The target was the microcin J25-processing protein McjB C-terminal domain-containing protein from Brevibacterium.

Target sequence: MVVPRPSFNGGIIRRVRTLVTIGSAKLLATRRPATIEKILRRVAVRCRPATAESSLSLRRDVEALSVTCAGEGCLPRSIAICLLSAQAGLRWPTWKTGVTLEPFRAHAWVECGDKPIGEPKDFRAGDYLVTIEIGAGRDW

Starting minibinder sequence: HMKNYLLTFRIEYQEDGKTRIAEGEVPLIQRSDDEARERAFLHVQFFKFFLGYLEKKGLGYVMIAILRNLSNGKILVRERISN

Here is the predicted structure of the unmutated complex.
Amino acid sequence: MVVPRPSFNGGIIRRVRTLVTIGSAKLLATRRPATIEKILRRVAVRCRPATAESSLSLRRDVEALSVTCAGEGCLPRSIAICLLSAQAGLRWPTWKTGVTLEPFRAHAWVECGDKPIGEPKDFRAGDYLVTIEIGAGRDW
Amino acid sequence: HMKNYLLTFRIEYQEDGKTRIAEGEVPLIQRSDDEARERAFLHVQFFKFFLGYLEKKGLGYVMIAILRNLSNGKILVRERISN
């Protein structure tokens, strides 16, 4: 079964807010890793954990509105999902960056309940050395 | 049209009294030198996350990253980062 590209199912105001947040995420992704971590931890500290369903829905929204985030832009994509989740109700999926070493590969993604959200089925988070992990600061 | 680029990187770091090496190549196909620089910057951002991890563990490292236009051999970026 071929899965079609997601379409955006919100009104104009939500579309504009989502696009602005994607732009902010792209800008943040160009900053130093320490700055990215600091800002995301400051937002996450006020949030409760997100659900897998809501995080997947936000991922689809981001991919529908940004070609970069639908493709090779995993860093801004993952940041956008987190920022949108925080805006939608102070919810936060766990944000992760990681690397493999042989061969060297790097990735950024989000998890809910230790499950990666929206990654390919053959994605193995356990193969990665996690370099940053930012979970919600508040309990459910 | 589209041009071929190669981003090469090598990270030498110390761990448990041994020198370890993380290295590789990232082929890039872009429309211009500027687009190649932008794409290479994003990859180097991920390398810097690993360097930050090494710093948190108190480990020494040297990273060298080079972006080359394969059509003319020109080096567009040469970056060295060490602690």

All structures and binding outcomes described here were predicted computationally, and none was measured.

The first mutant, F46A, shortened a side chain on the binder's first helix that lay against target C74, L75, A106, H107 and A108. Our model estimated that F46A greatly boosted binding, and this mutant became the parent. The alanine only grazed target A106, and binder R39 lost its salt bridge to target E72. Improvement despite lost contacts suggested that the ring had crowded this site.

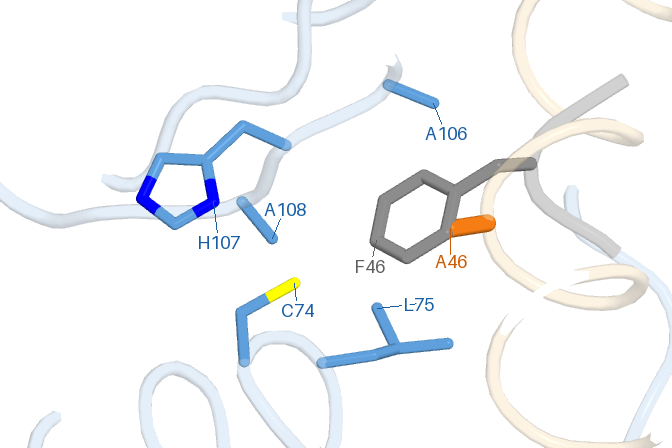
F46A, with the old side chain in gray, the new one in orange, and target C74, L75, A106, H107 and A108 in blue. Throughout, dashed lines are the polar contacts of just the one model drawn; a bond that most other predictions lack is treated as absent in the text.

Q45V/F49Y altered the same helix. Binder Q45 had hydrogen-bonded to the backbone of target A29 and R31 and touched T30, while binder F49 sat among target P33, I36, L75, W95, T97 and I132. All told, the mutant was predicted to bind far more weakly than the parent. V45 reached target L75 but could not supply the hydrogen bonds, and Y49 lost target I36 and L75. Either substitution could have been responsible.

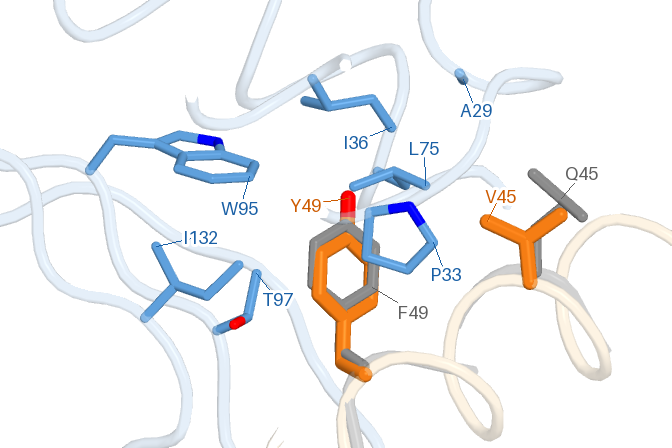
Q45V/F49Y with target A29, P33, I36, L75, W95, T97 and I132.

F49W/K56Y enlarged the ring in that largely nonpolar pocket and replaced a helix lysine that formed a salt bridge with target E37. The pair rendered the binder much less potent in the prediction. No reliable bound arrangement emerged, so contacts could not explain the result.

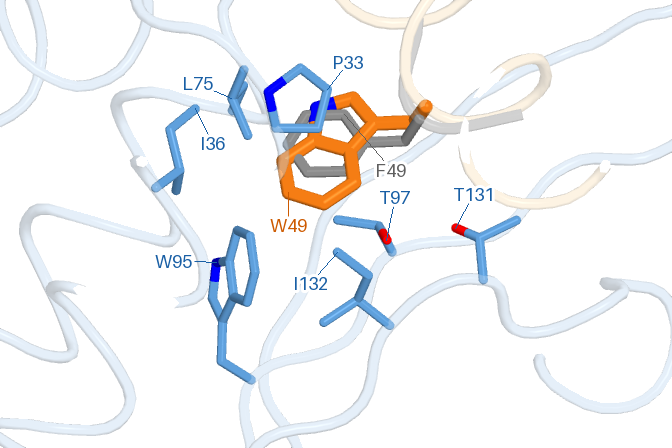
F49W with target P33, I36, L75, W95, T97, T131 and I132.

F49L/K56R put a smaller hydrophobic residue in the pocket and kept the positive charge facing target E37. Our model estimated that these substitutions diminished binding. R56 retained the salt bridge and bonded to the backbone of target T131, and binder L42 gained contacts, but L49 lost target I36, W95 and I132. Binder Q45 and K48 also released target R31 and P33, respectively. An underfilled pocket may have outweighed the gains.

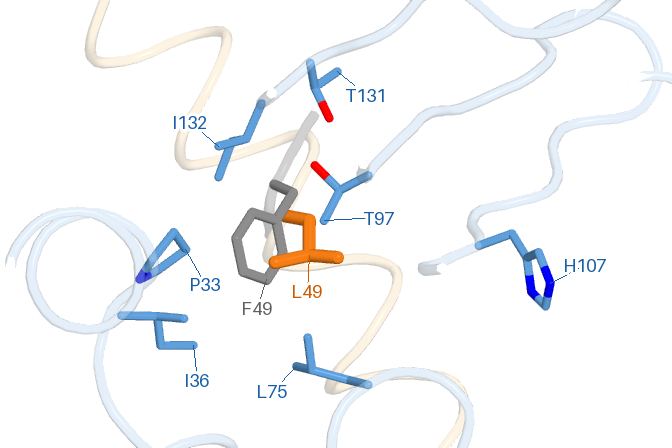
F49L with target P33, I36, L75, T97, H107, T131 and I132.

L28R placed a charge on the binder's second strand, where leucine had just brushed target E72. Overall, the mutant was expected to bind much more weakly. R28 formed a salt bridge with target E72, so the contacts did not account for the decline.

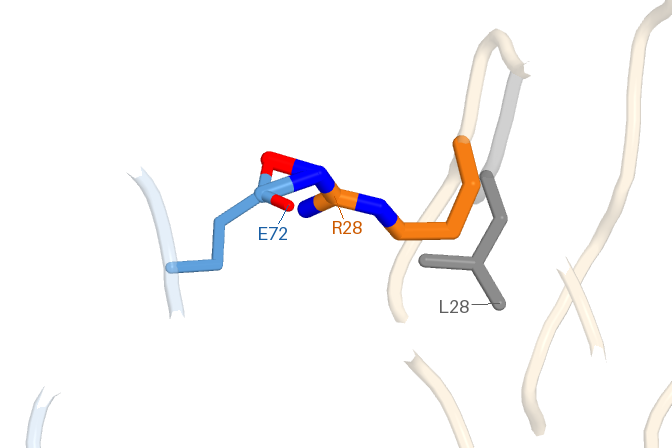
L28R with target E72.

A22V enlarged a residue on the same strand that rested against target F104. It left the binder's predicted potency about the same and was not retained. Valine touched target L101 as well as F104, apparently fitting without adding much.

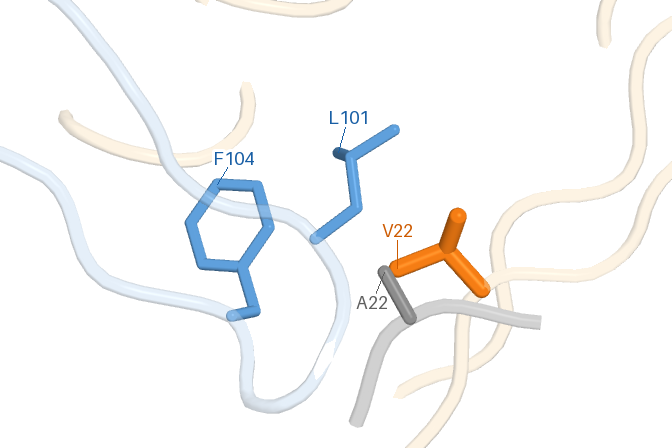
A22V with target L101 and F104.

F49D exchanged the ring lying among target I36, L75, W95 and their neighbors for a short acidic side chain. Our model estimated that it sharply diminished binding. The binder could not be placed with confidence, although burying a charge in a nonpolar pocket would plausibly be costly.

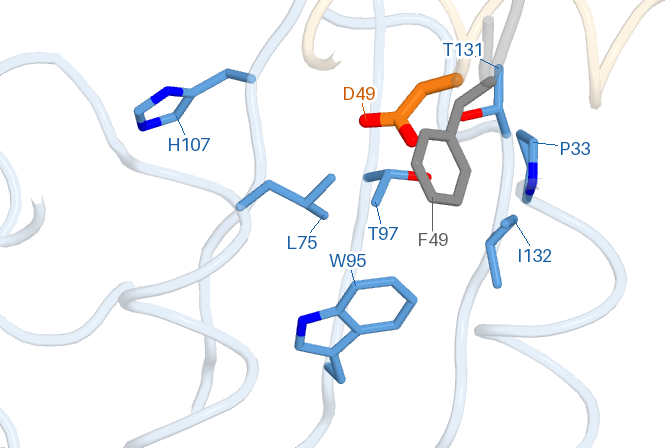
F49D with target P33, L75, W95, T97, H107, T131 and I132.

G52Y added an aromatic side chain at a helix position that had no consistent target contact. All told, this mutant was predicted to bind more strongly, making F46A/G52Y the parent. Y52 lay against target P33, A34 and I132 and hydrogen-bonded to E37, which lost its salt bridge with binder K56. Binder Q45 gained a bond to the backbone of target T30. Tyrosine probably suited the site because its ring covered nonpolar surface while its hydroxyl could serve a polar partner.

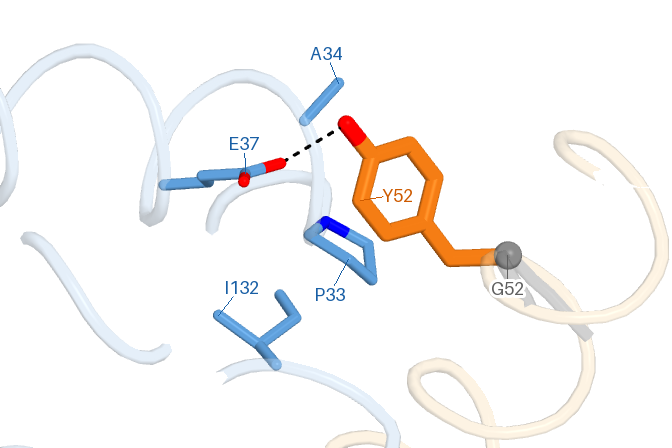
G52Y with target P33, A34, E37 and I132.

F41D replaced a helix phenylalanine that leaned on target T30. In the model, it rendered the binder neither more nor less potent, and the parent was kept. D41 made no lasting contact, while binder L42 picked up target T68 and G73. The ring either contributed little or was compensated for by its neighbor.

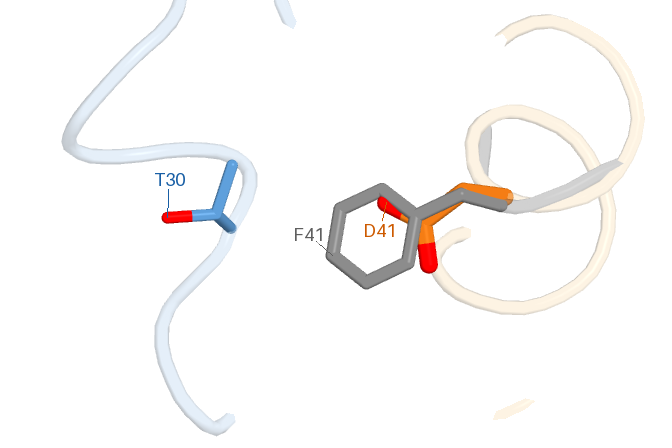
F41D with target T30.

I11R changed a residue on the binder's first strand that touched target F104. Our model estimated that I11R diminished binding. Arginine still touched that ring, binder E23 gained a backbone hydrogen bond to target F104, and binder L28 and R39 settled against target E72. These contacts did not explain the loss, though isoleucine may have better supported the binder's sheet.

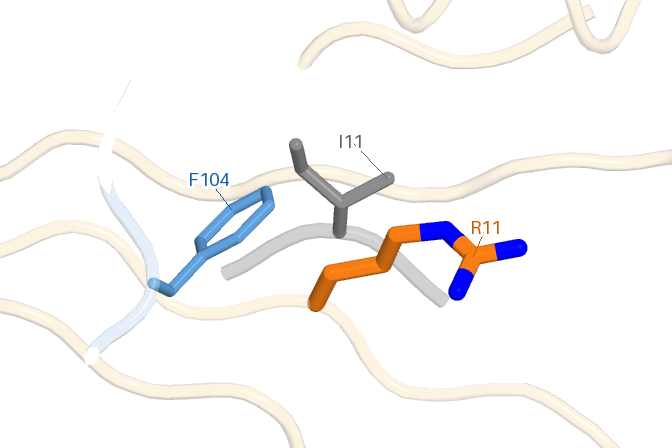
I11R with target F104.

F49H introduced a smaller, more polar ring where phenylalanine spanned the pocket around target L75 and W95. The resulting mutant was predicted to bind far more weakly. Histidine kept target P33, L75 and T97 but lost I36, W95 and I132, and binder L42 separated from target P76. Aromatic character alone therefore seemed insufficient without phenylalanine's size and hydrophobicity.

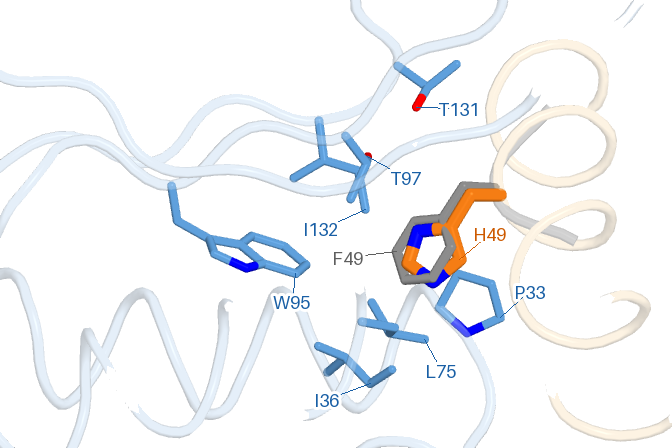
F49H with target P33, I36, L75, W95, T97, T131 and I132.

A46F/F49W restored the original ring where alanine grazed target A106 and again enlarged the residue in the pocket around target W95. The substitutions rendered the binder much less potent in the model. F46 recovered its earlier contacts and binder K56 its salt bridge, but W49 lost target L75. Binder L42, H43 and F47 also lost interactions with target P76, E72 and A106, respectively. The added bulk may have shifted the helix, although the effects of the two rings were not separated.

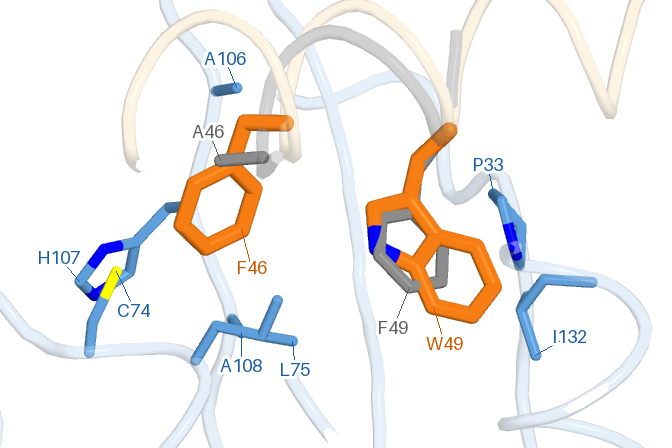
A46F/F49W with target P33, C74, L75, A106, H107, A108 and I132.

K56E reversed the charge of a lysine that, in this parent, hydrogen-bonded to the backbone of target T131. Our model estimated that binding was essentially unchanged, and the substitution was not kept. E56 had no persistent target contact, suggesting that this position mattered little once binder Y52 engaged target E37.

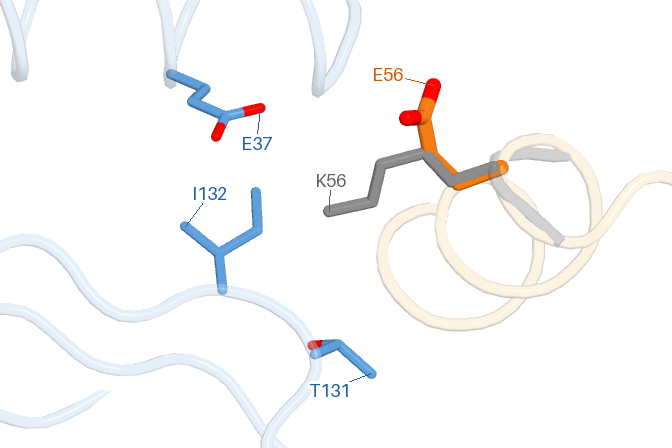
K56E with target E37, T131 and I132.

R39A/F47A trimmed two helix residues: an arginine that skimmed target T68 and E72, and a phenylalanine that contacted target F104 and A106. All told, the mutant was predicted to bind more strongly, and it became the parent. A39 sat against target E72, and A47 retained target F104. Binder E23 gained a backbone hydrogen bond to target F104 and binder L28 closed on target E72, while binder Q45 lost its bond to target T30. Smaller side chains may have allowed a closer fit, but neither substitution was tested alone.

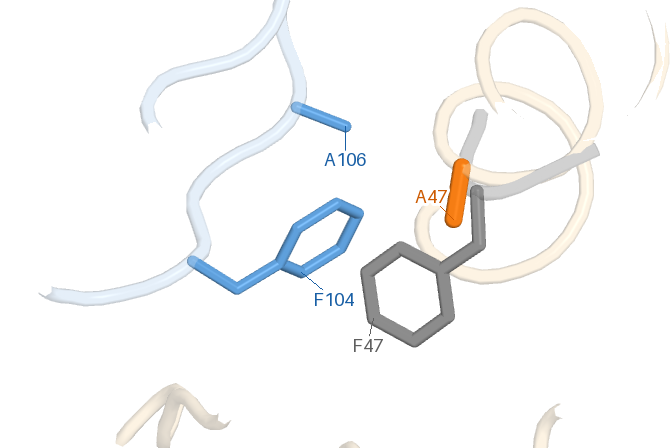
F47A with target F104 and A106.

L28Y/A46Y replaced the strand leucine beside target E72 and the helix alanine in light contact with target C74, L75 and A106. The pair rendered the binder less potent in the prediction. Y46 touched target C74 and L75 and hydrogen-bonded to the backbone of E72 and C74, whereas Y28 made no stable contact. Binder A39, F41 and L42 lost target E72, T30 and P76, respectively. This was consistent with crowding at position 46, though L28Y may also have contributed.

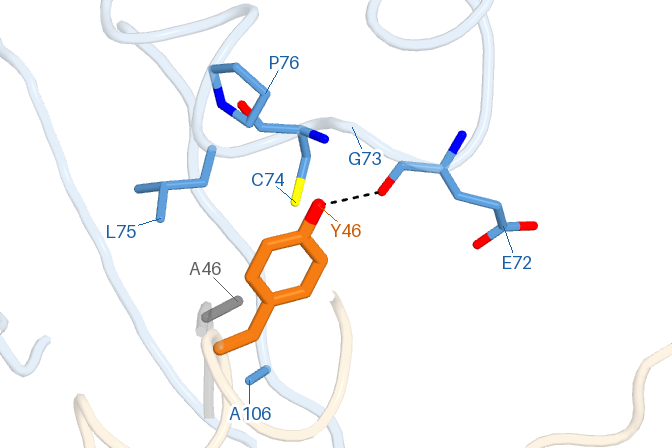
A46Y with target E72, G73, C74, L75, P76 and A106.

A22G removed the strand methyl group resting on target F104. Our model estimated that it did not appreciably change binding, so alanine stayed. Glycine made only marginal contact with target L101 and F104. Together with A22V, this suggested tolerance for several small residues.

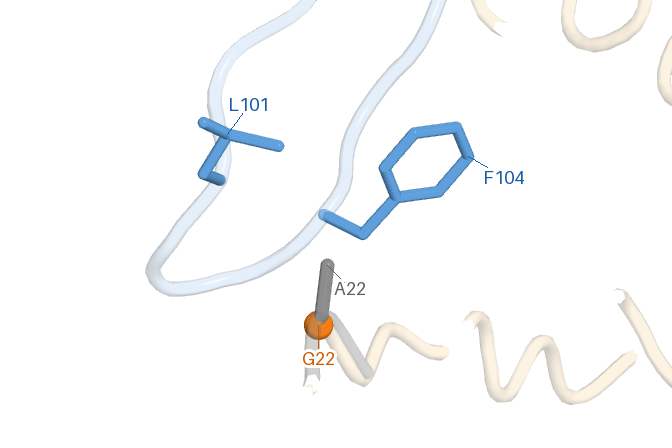
A22G with target L101 and F104.

The best design overall was R39A/F46A/F47A/G52Y, which had a confidently modelled interface and was predicted to bind far more strongly than the starting minibinder.

Final sequence: HMKNYLLTFRIEYQEDGKTRIAEGEVPLIQRSDDEAREAAFLHVQAAKFFLYYLEKKGLGYVMIAILRNLSNGKILVRERISN

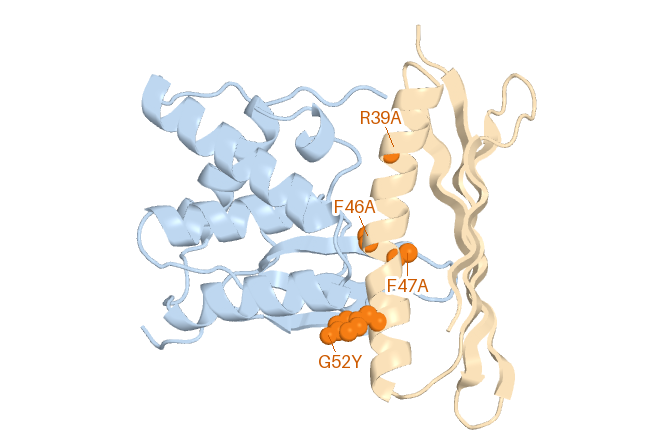
The final complex, with the target in pale blue, the binder in pale orange, and side chains that differ from the start as orange spheres.

Against this target, the predictions favored a helix anchored by phenylalanine at binder position 49, in the pocket formed by target P33, I36, L75, W95, T97 and I132. Histidine and aspartate were strongly disfavored there, and mutants carrying leucine, tyrosine or tryptophan alongside another substitution also fell behind. Tyrosine was preferred over glycine at position 52, combining nonpolar contact with a hydrogen bond to target E37. The favored design also kept binder Q45 bonded to the target backbone, F50 against target V99, L101 and F104, and Y53 against target L129 and T131, although their individual contributions were not isolated.

Elsewhere on the helix, the predictions favored less bulk, with alanine at position 46 and, as a pair, at 39 and 47. On the strands, they preferred hydrophobic I11 and L28 to arginine, even where arginine offered a salt bridge. Binder positions 22, 41 and 56 tolerated the single substitutions tried. The main features to avoid were a large ring at 46, arginine at 11 or 28, and replacement of the phenylalanine at 49.